The target is the small ribosomal subunit protein eS24 from Archaea.

Target sequence: MKIEIESREENKLLNRIEVRYRAIHAKEKTPSREEARNQIAANLQVPKELVIIDYQKSKFGKNYTEGYAKIYKTKEEAMALEPDFLLIRNGLKSKEGDQNAKA

Starting minibinder, the first parent sequence: QESFRRRLRRLFRFFERALEFLSSPEAAEIKSKSEARREFFRIIRDRLREFLREARDEEDRRELRRLRERFSRAFFRRFPDLEEEVRREAAQQ

The predicted pose of the binder on its target:
């Protein structure tokens, strides 16, 4: 998988970088959010824990997936602003207790 | 599990930095990005509403209301052009 950065804008009000990207892949191999997080972190040379994948949208028959990522200056700022479901999805917060009880 | 008070202190630290930025000369350079300014206000407003619903201590609620007032005052002092737009949006809801 290869990441192509479509745009990269600083949002000084939210103290974050807002990134639109494409993940280039085999047509049937839509990348996981974790794979995208790793590649975006590497591409931008930032710690993975500062990268929040907001969404990825695949298009049928395409060799790419479109995505939106937010890069914060600190983990504390990400945890202050992001809803819990995004923090959990991005591995910054655990669903501790819930998953074991339901499985 | 992270406690409510720990999350509240983290929110306050973020707001103090945001308020400091809003009073800085750098904030004046943002007026060409109207949508980003409105989104920022909405995100902050929504986070404060979530904390106010969750708060069980009247002192915490009082502090959150003061923070909301401080933020609104600083935001609209910096971006007075948005005050009418934000009021208009609220009236449509």
């Amino acid at each position: 998988m290869k990441i192509e950065i479509e745009s990269r804008e600083e949002n000084k009000l939210l103290n974050r970088i807002e990134v639109r990207y494409r993940a280039i892949h085999a047509k049937e191999k839509t990348p996981s959010r974790e794979e995208a997080r790793n590649q975006i972190a590497a591409n931008l040379q930032v710690p993975k824990e500062l990268v929040i994948i907001d969404y990825q949208k695949s298009k049928f028959g395409k060799n790419y997936t479109e995505g939106y990522a937010k890069i914060y200056k600190t983990k504390e700022e990400a945890m202050a602003l992001e809803p819990d479901f995004l923090l959990i999805r991005n591995g910054l917060k655990s669903k501790e207790g819930d998953q074991n009880a339901k499985a | 599990q992270e406690s409510f008070r720990r999350r509240l202190r983290r929110l306050f630290r973020f707001f103090e930095r945001a308020l400091e930025f809003l009073s800085s000369p750098e904030a004046a350079e943002i007026k060409s990005k109207s949508e980003a300014r409105r989104e920022f206000f909405r995100i902050i407003r929504d986070r404060l509403r979530e904390f106010l619903r969750e708060a069980r201590d009247e002192e915490d609620r009082r502090e959150l209301r003061r923070l909301r007032e401080r933020f609104s005052r600083a935001f609209f002092r910096r971006f007075p052009d948005l005050e009418e737009e934000v009021r208009r949006e609220a009236a449509q809801q």

Every structure here is a computed model, and every verdict on binding comes from a predicted score for the interface, not from a measurement.

The first mutant carries three substitutions: F to Y at position 14, F to Y at position 21 and R to Y at position 47. In the parent sequence, F14 and F21 sit on the binder's helix 1, F14 against the target's A80 and L81, F21 against its K12 and L13. R47, on helix 3, hydrogen-bonds through its side chain to the backbone of the target's A80. Computed binding goes down sharply, and the model no longer places the mutant reliably, so no new contacts can be read. One likely contributor is the loss of arginine's charge and hydrogen bonding at position 47, but the three changes cannot be separated. The parent sequence stays.

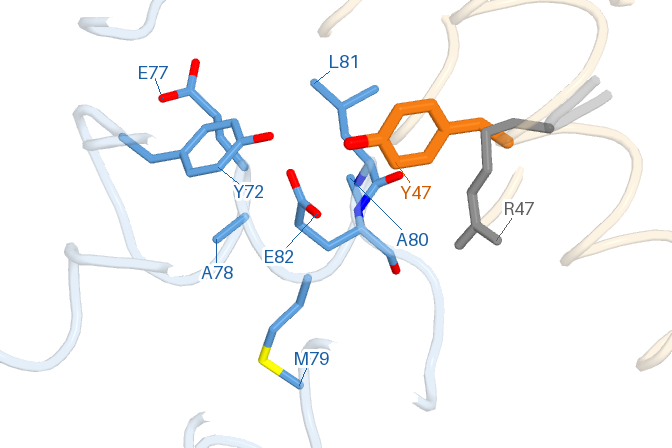
R to Y at position 47, laid onto the earlier design's pose, with the old side chain in gray, the new one in orange and target residues including M79, A80, L81 and E82 in blue. Here and below, any dashes link polar atoms that lie close in one sampled model; some don't hold up in repeat predictions, and the text doesn't count them.

The next mutant combines R to Y at position 17, F to V at position 40 and F to M at position 79. R17, on helix 1, forms a salt bridge with the target's E77. F40, on helix 3, covers the target's L13 and L14, and F79, in a loop, also rests on L13. The set is predicted to be strongly damaging, again without a dependable pose. Tyrosine cannot replace arginine's positive charge beside E77, which may be part of the cause; the smaller V40 and the non-aromatic M79 remain equally open suspects. Nothing is carried forward.

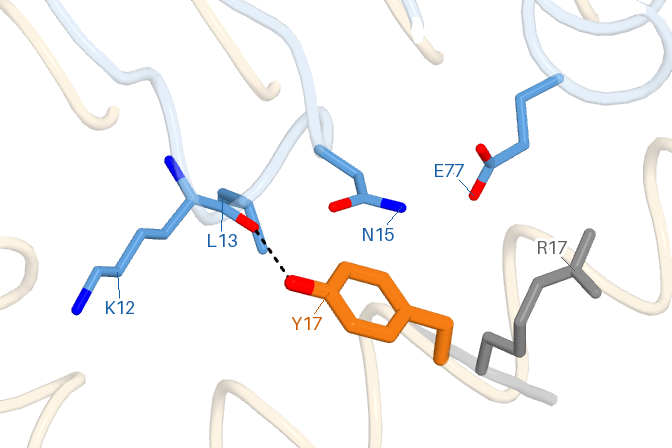
R to Y at position 17, shown with the target's K12, L13, N15 and E77.

Three substitutions follow in the same parent sequence: E to Q at position 2, R to L at position 37 and R to L at position 47. E2, in a loop near the binder's start, only grazes the target's M79. R37, on helix 3, lies against L13, and R47 holds its hydrogen bond to the backbone of A80. Predicted affinity falls steeply and the pose is lost. Leucine at position 47 cannot form that side-chain hydrogen bond, a plausible reason, though not an isolated one. The parent sequence is kept.

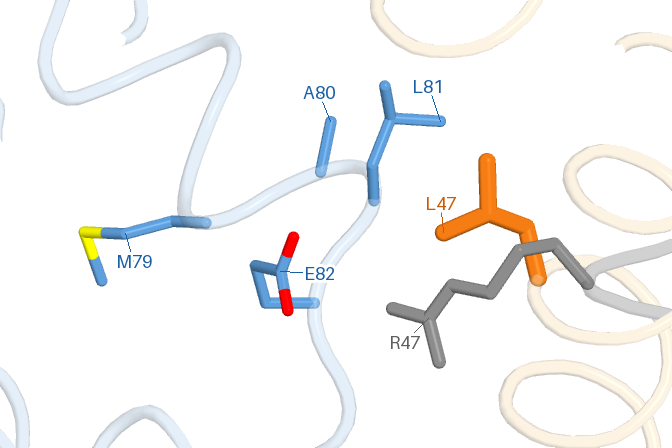
R to L at position 47, laid onto the earlier design's pose, near the target's M79, A80, L81 and E82.

Two helix 1 positions change next: R to V at position 17 and F to I at position 21. R17 still pairs with the target's E77, and F21 still covers K12 and L13. Predicted binding is greatly reduced, with no trustworthy placement of the mutant. Valine removes the charge that answers E77, while isoleucine removes an aromatic ring; either or both may matter. Neither substitution is retained.

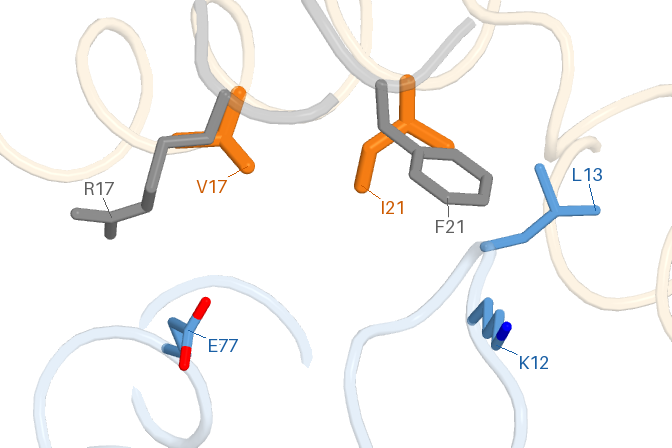
R to V at position 17 and F to I at position 21, with the target's K12, L13 and E77.

The next pair is A to R at position 18 and A to Q at position 36. A18, on helix 1, has no lasting contact with the target, and A36, on helix 3, makes only slight contact with L13. Together they are predicted to be advantageous, and both join the parent sequence. The R18 side chain hydrogen-bonds to the backbone of the target's K12 and L13 and lies against N15. Q36 makes only light contacts, with E10, N11, K12 and L13. The longer, polar side chains probably help by reaching a surface that alanine leaves largely unused, though R17 loses its salt bridge with E77 in this model.

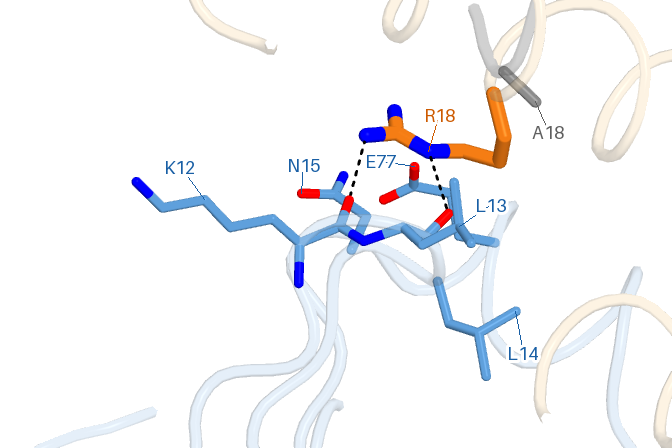
A to R at position 18, with the target's K12, L13, L14, N15 and E77.

Helix 3 then receives E to R at position 35 and E to D at position 39. E35 has no steady target contact, while E39 places its negative charge near the target's E18. The pair is predicted to improve binding by a large margin, and both substitutions are carried forward. R35 now forms salt bridges with the target's E9 and E18, D39 settles into no steady contact, and the binder's K33 also pairs with E9. Opposite charges replacing like ones offer a natural explanation, although the share owed to each substitution is unknown.

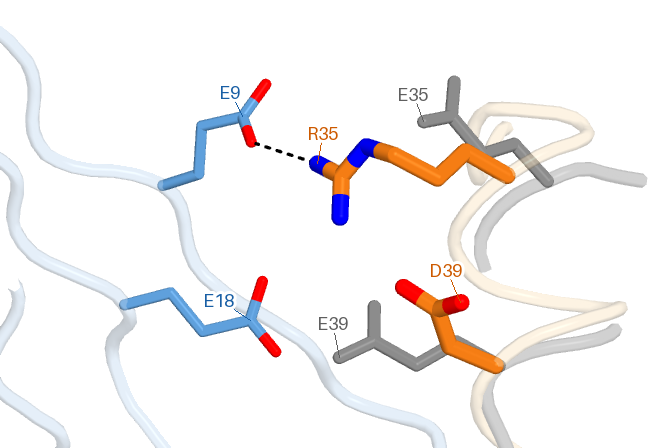
E to R at position 35 and E to D at position 39, with the old binder laid onto the new pose, beside the target's E9 and E18.

Another helix 1 pair is R to G at position 13 and R to N at position 18. R13 forms a salt bridge with the target's E76; R18 hydrogen-bonds to the backbone of K12 and L13 and touches N15. Computed binding falls heavily, so both arginines remain. G13 has no steady contact, and N18 keeps only the hydrogen bond to the backbone of L13. Lost charge and reach probably contribute, but the two effects are not resolved.

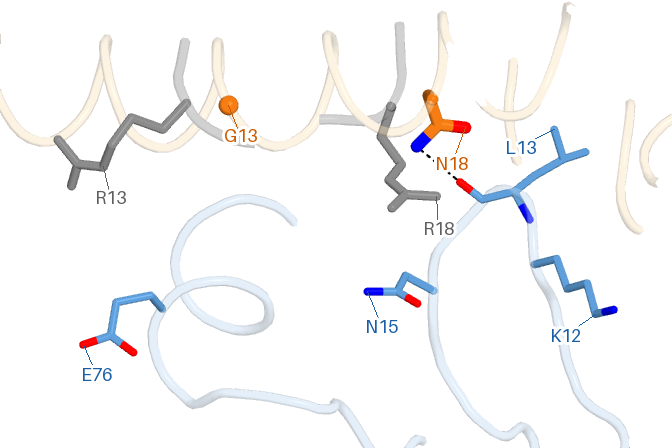
R to G at position 13 and R to N at position 18, with the target's K12, L13, N15 and E76.

Q to I at position 1 is paired with F to Y at position 40. Q1, in a loop, has no steady contact, whereas F40 covers the target's L13 and L14. The mutant is predicted to impair binding, clearly though not drastically, and the parent sequence stands. I1 merely brushes G97 and Q99, and Y40 still covers both leucines. Elsewhere, E26 loses its salt bridge with the target's K12 while Q36 gains a hydrogen bond to E9. These contacts do not settle why the prediction worsens.

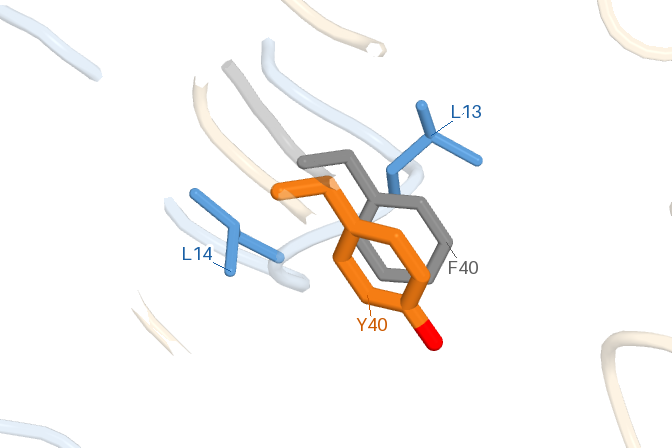
F to Y at position 40, with the target's L13 and L14.

On helix 3, the next mutant has Q to N at position 36 and R to Q at position 47. Q36 rests against the target's N11, and the R47 side chain hydrogen-bonds to the backbone of A80 and E82. Predicted affinity drops by a large amount; neither change is kept. N36 shifts to L13, and Q47 hydrogen-bonds to the backbone of L81 alone. Glutamine is polar but uncharged and shorter than arginine, so it may be a poor stand-in at position 47, with the shorter N36 possibly adding to the loss.

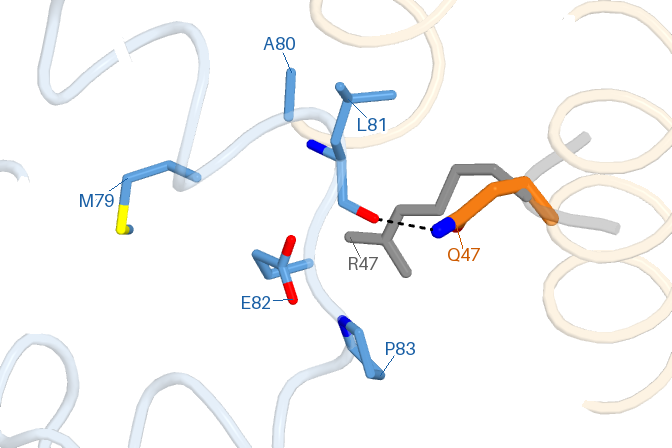
R to Q at position 47, with the target's M79, A80, L81, E82 and P83.

Three aromatic positions now change together: F to V at position 14, F to Y at position 21 and F to L at position 40. F14 covers the target's E77, A80 and L81; F21 covers K12 and L13; F40 covers L13 and L14. Computed binding goes up, and all three enter the parent sequence. V14 lies against E76, E77 and A80, while Y21 and L40 keep the contacts of the phenylalanines they replace. Smaller or slightly more polar side chains seem able to serve here, at least in this combination.

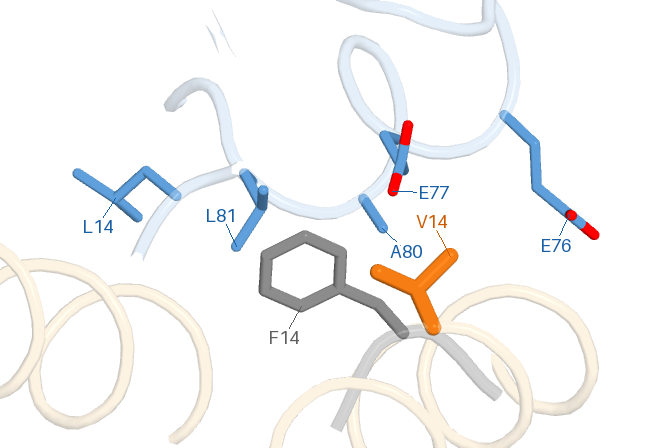
F to V at position 14, with the target's L14, E76, E77, A80 and L81.

Helix 3 is altered again, by I to Y at position 43 and E to I at position 50. I43 rests on the target's L14 and L81. E50 touches P83 but brings its negative charge close to D84. The combination is predicted to be severely damaging, with no reliable pose, and is dropped. The larger, more polar tyrosine may fit poorly between two leucines; the effect of removing E50's charge cannot be judged separately.

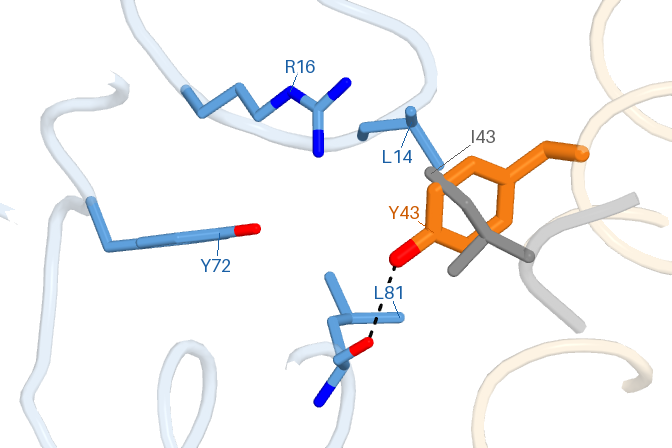
I to Y at position 43, with the target's L14, R16, Y72 and L81.

A milder-looking pair is I to V at position 30 and A to D at position 90. I30, in a loop, contacts the target's K12 and L13; A90, on helix 5, has no steady contact. Predicted binding is essentially unchanged, so the parent sequence remains. V30 keeps K12 but loses L13, perhaps because it is smaller, and D90 still has no steady contact.

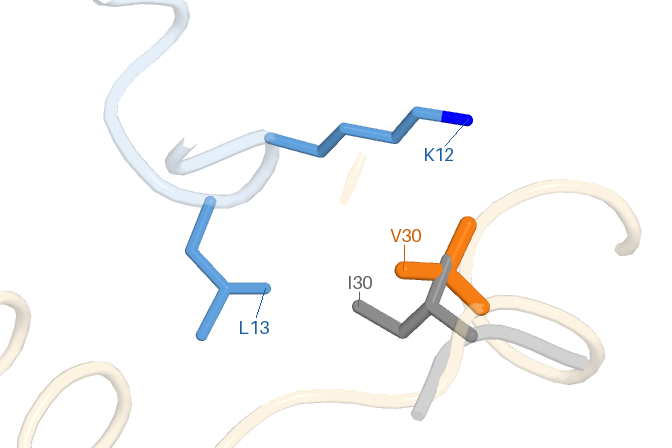
I to V at position 30, with the target's K12 and L13.

Next come E to Q at position 54 and L to S at position 82. E54, on helix 3, holds a negative charge near the target's D84, while L82, on helix 5, makes no steady contact. The pair is predicted to be tolerated, with no real gain, and is not adopted. Q54 hydrogen-bonds to D84, relieving the like-charge contact. R18 also gains a salt bridge with E77, but R35 loses its salt bridge with E9, so the gains may be offset.

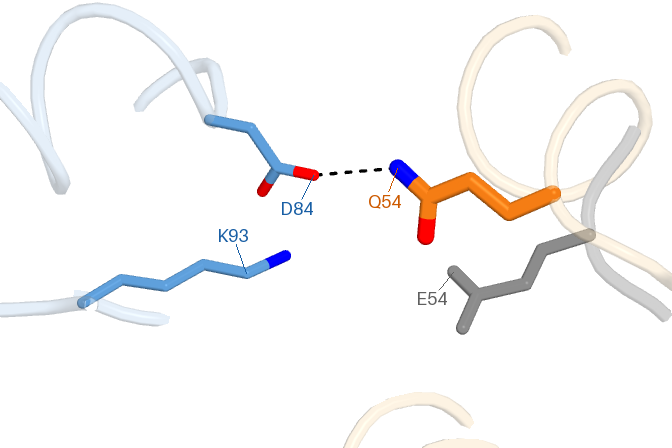
E to Q at position 54, with the target's D84 and K93.

E to Q at position 54 returns, this time with L to A at position 22. E54 is again close to D84, and L22, on helix 1, only skims L13. Predicted affinity holds level, and the parent sequence is retained. Q54 once more hydrogen-bonds to D84, and A22 rests on L13. Removing the charge clash looks acceptable in both settings, but neither shows a benefit.

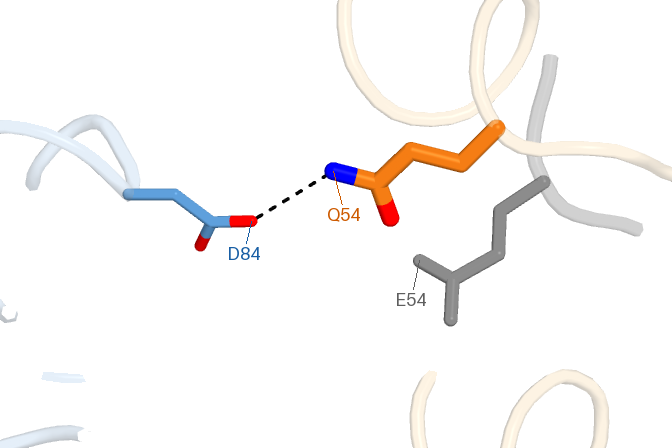
E to Q at position 54, with the target's D84.

The following mutant has F to Q at position 15 and R to L at position 47. F15, on helix 1, covers the target's L81. R47 now hydrogen-bonds to the backbone of M79, A80 and E82, lies against E82 and forms a salt bridge with D84. Computed binding collapses, along with confidence in the pose, and both substitutions are rejected. Leucine cannot supply R47's charge or hydrogen bonds, and glutamine is a more polar partner for L81; both losses may count.

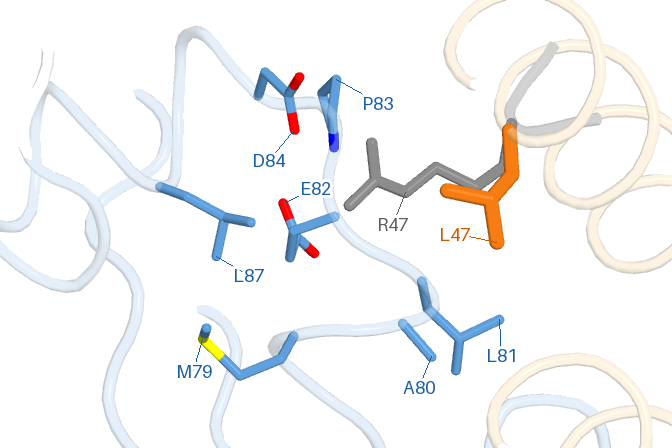
R to L at position 47, laid onto the earlier design's pose, with target residues including M79, A80, E82 and D84.

R to P at position 10 is joined by Q to F at position 36. R10, on helix 1, touches the target's E76 and M79. Q36 hydrogen-bonds to E9 and to the backbone of E10, and rests on N11. Predicted binding is about level, so neither is adopted. P10 keeps E76 but loses M79; F36 contacts E9 and N11 without the hydrogen bonds. Contact through size may partly compensate for lost polarity at position 36, though the pairing leaves this uncertain.

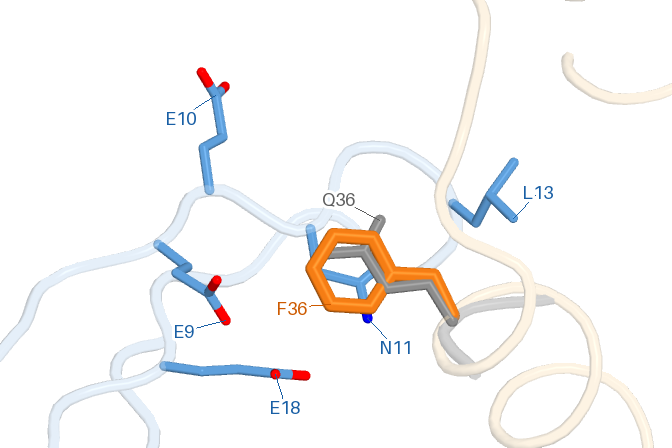
Q to F at position 36, with the target's E9, E10, N11, L13 and E18.

The best design overall is therefore the parent sequence holding A18R, A36Q, E35R, E39D, F14V, F21Y and F40L, with predicted binding far above the starting minibinder's.

Best design: QESFRRRLRRLFRVFERRLEYLSSPEAAEIKSKSRQRRDLFRIIRDRLREFLREARDEEDRRELRRLRERFSRAFFRRFPDLEEEVRREAAQQ

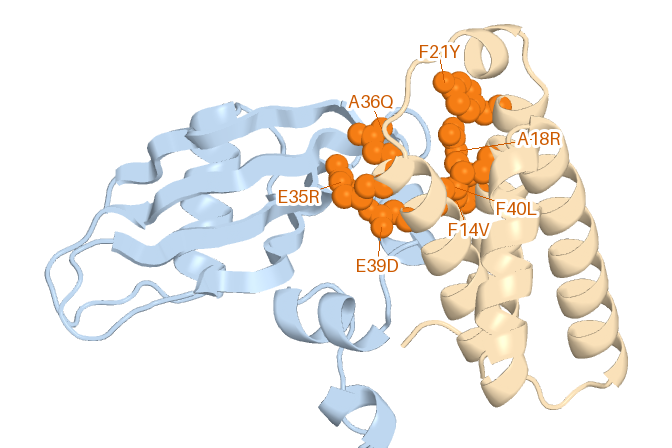
The whole complex, with the target in pale blue, the binder in pale orange and the side chains that differ from the start as orange spheres.

For this target, the predictions favor a binder that answers acidic patches with positive charge and covers the leucines between them. Arginine is the best-supported choice at position 47, near A80, E82 and D84: Y, L and Q all accompany large predicted losses, though always alongside other changes. Arginines at 13 and 17 suit E76 and E77, and R35 with K33 suits E9 and E18. R18 adds hydrogen bonds to the backbone of K12 and L13.

Around L13, L14 and L81, positions 15, 21, 40 and 43 call for side chains that give nonpolar cover. F15 and I43 are best left alone on present evidence, Y21 and L40 work in the best design, and V14 does well beside A80. Position 36 accepts Q, with F roughly level in its one combination.

What to avoid is stripping the arginines that face acids, or adding negative charge near E9, E18 or D84. That last caution has limits: E50 and E54 persist near D84, Q54 is merely tolerated, and replacing E50 with isoleucine comes with a large loss in a mutant that also changes I43.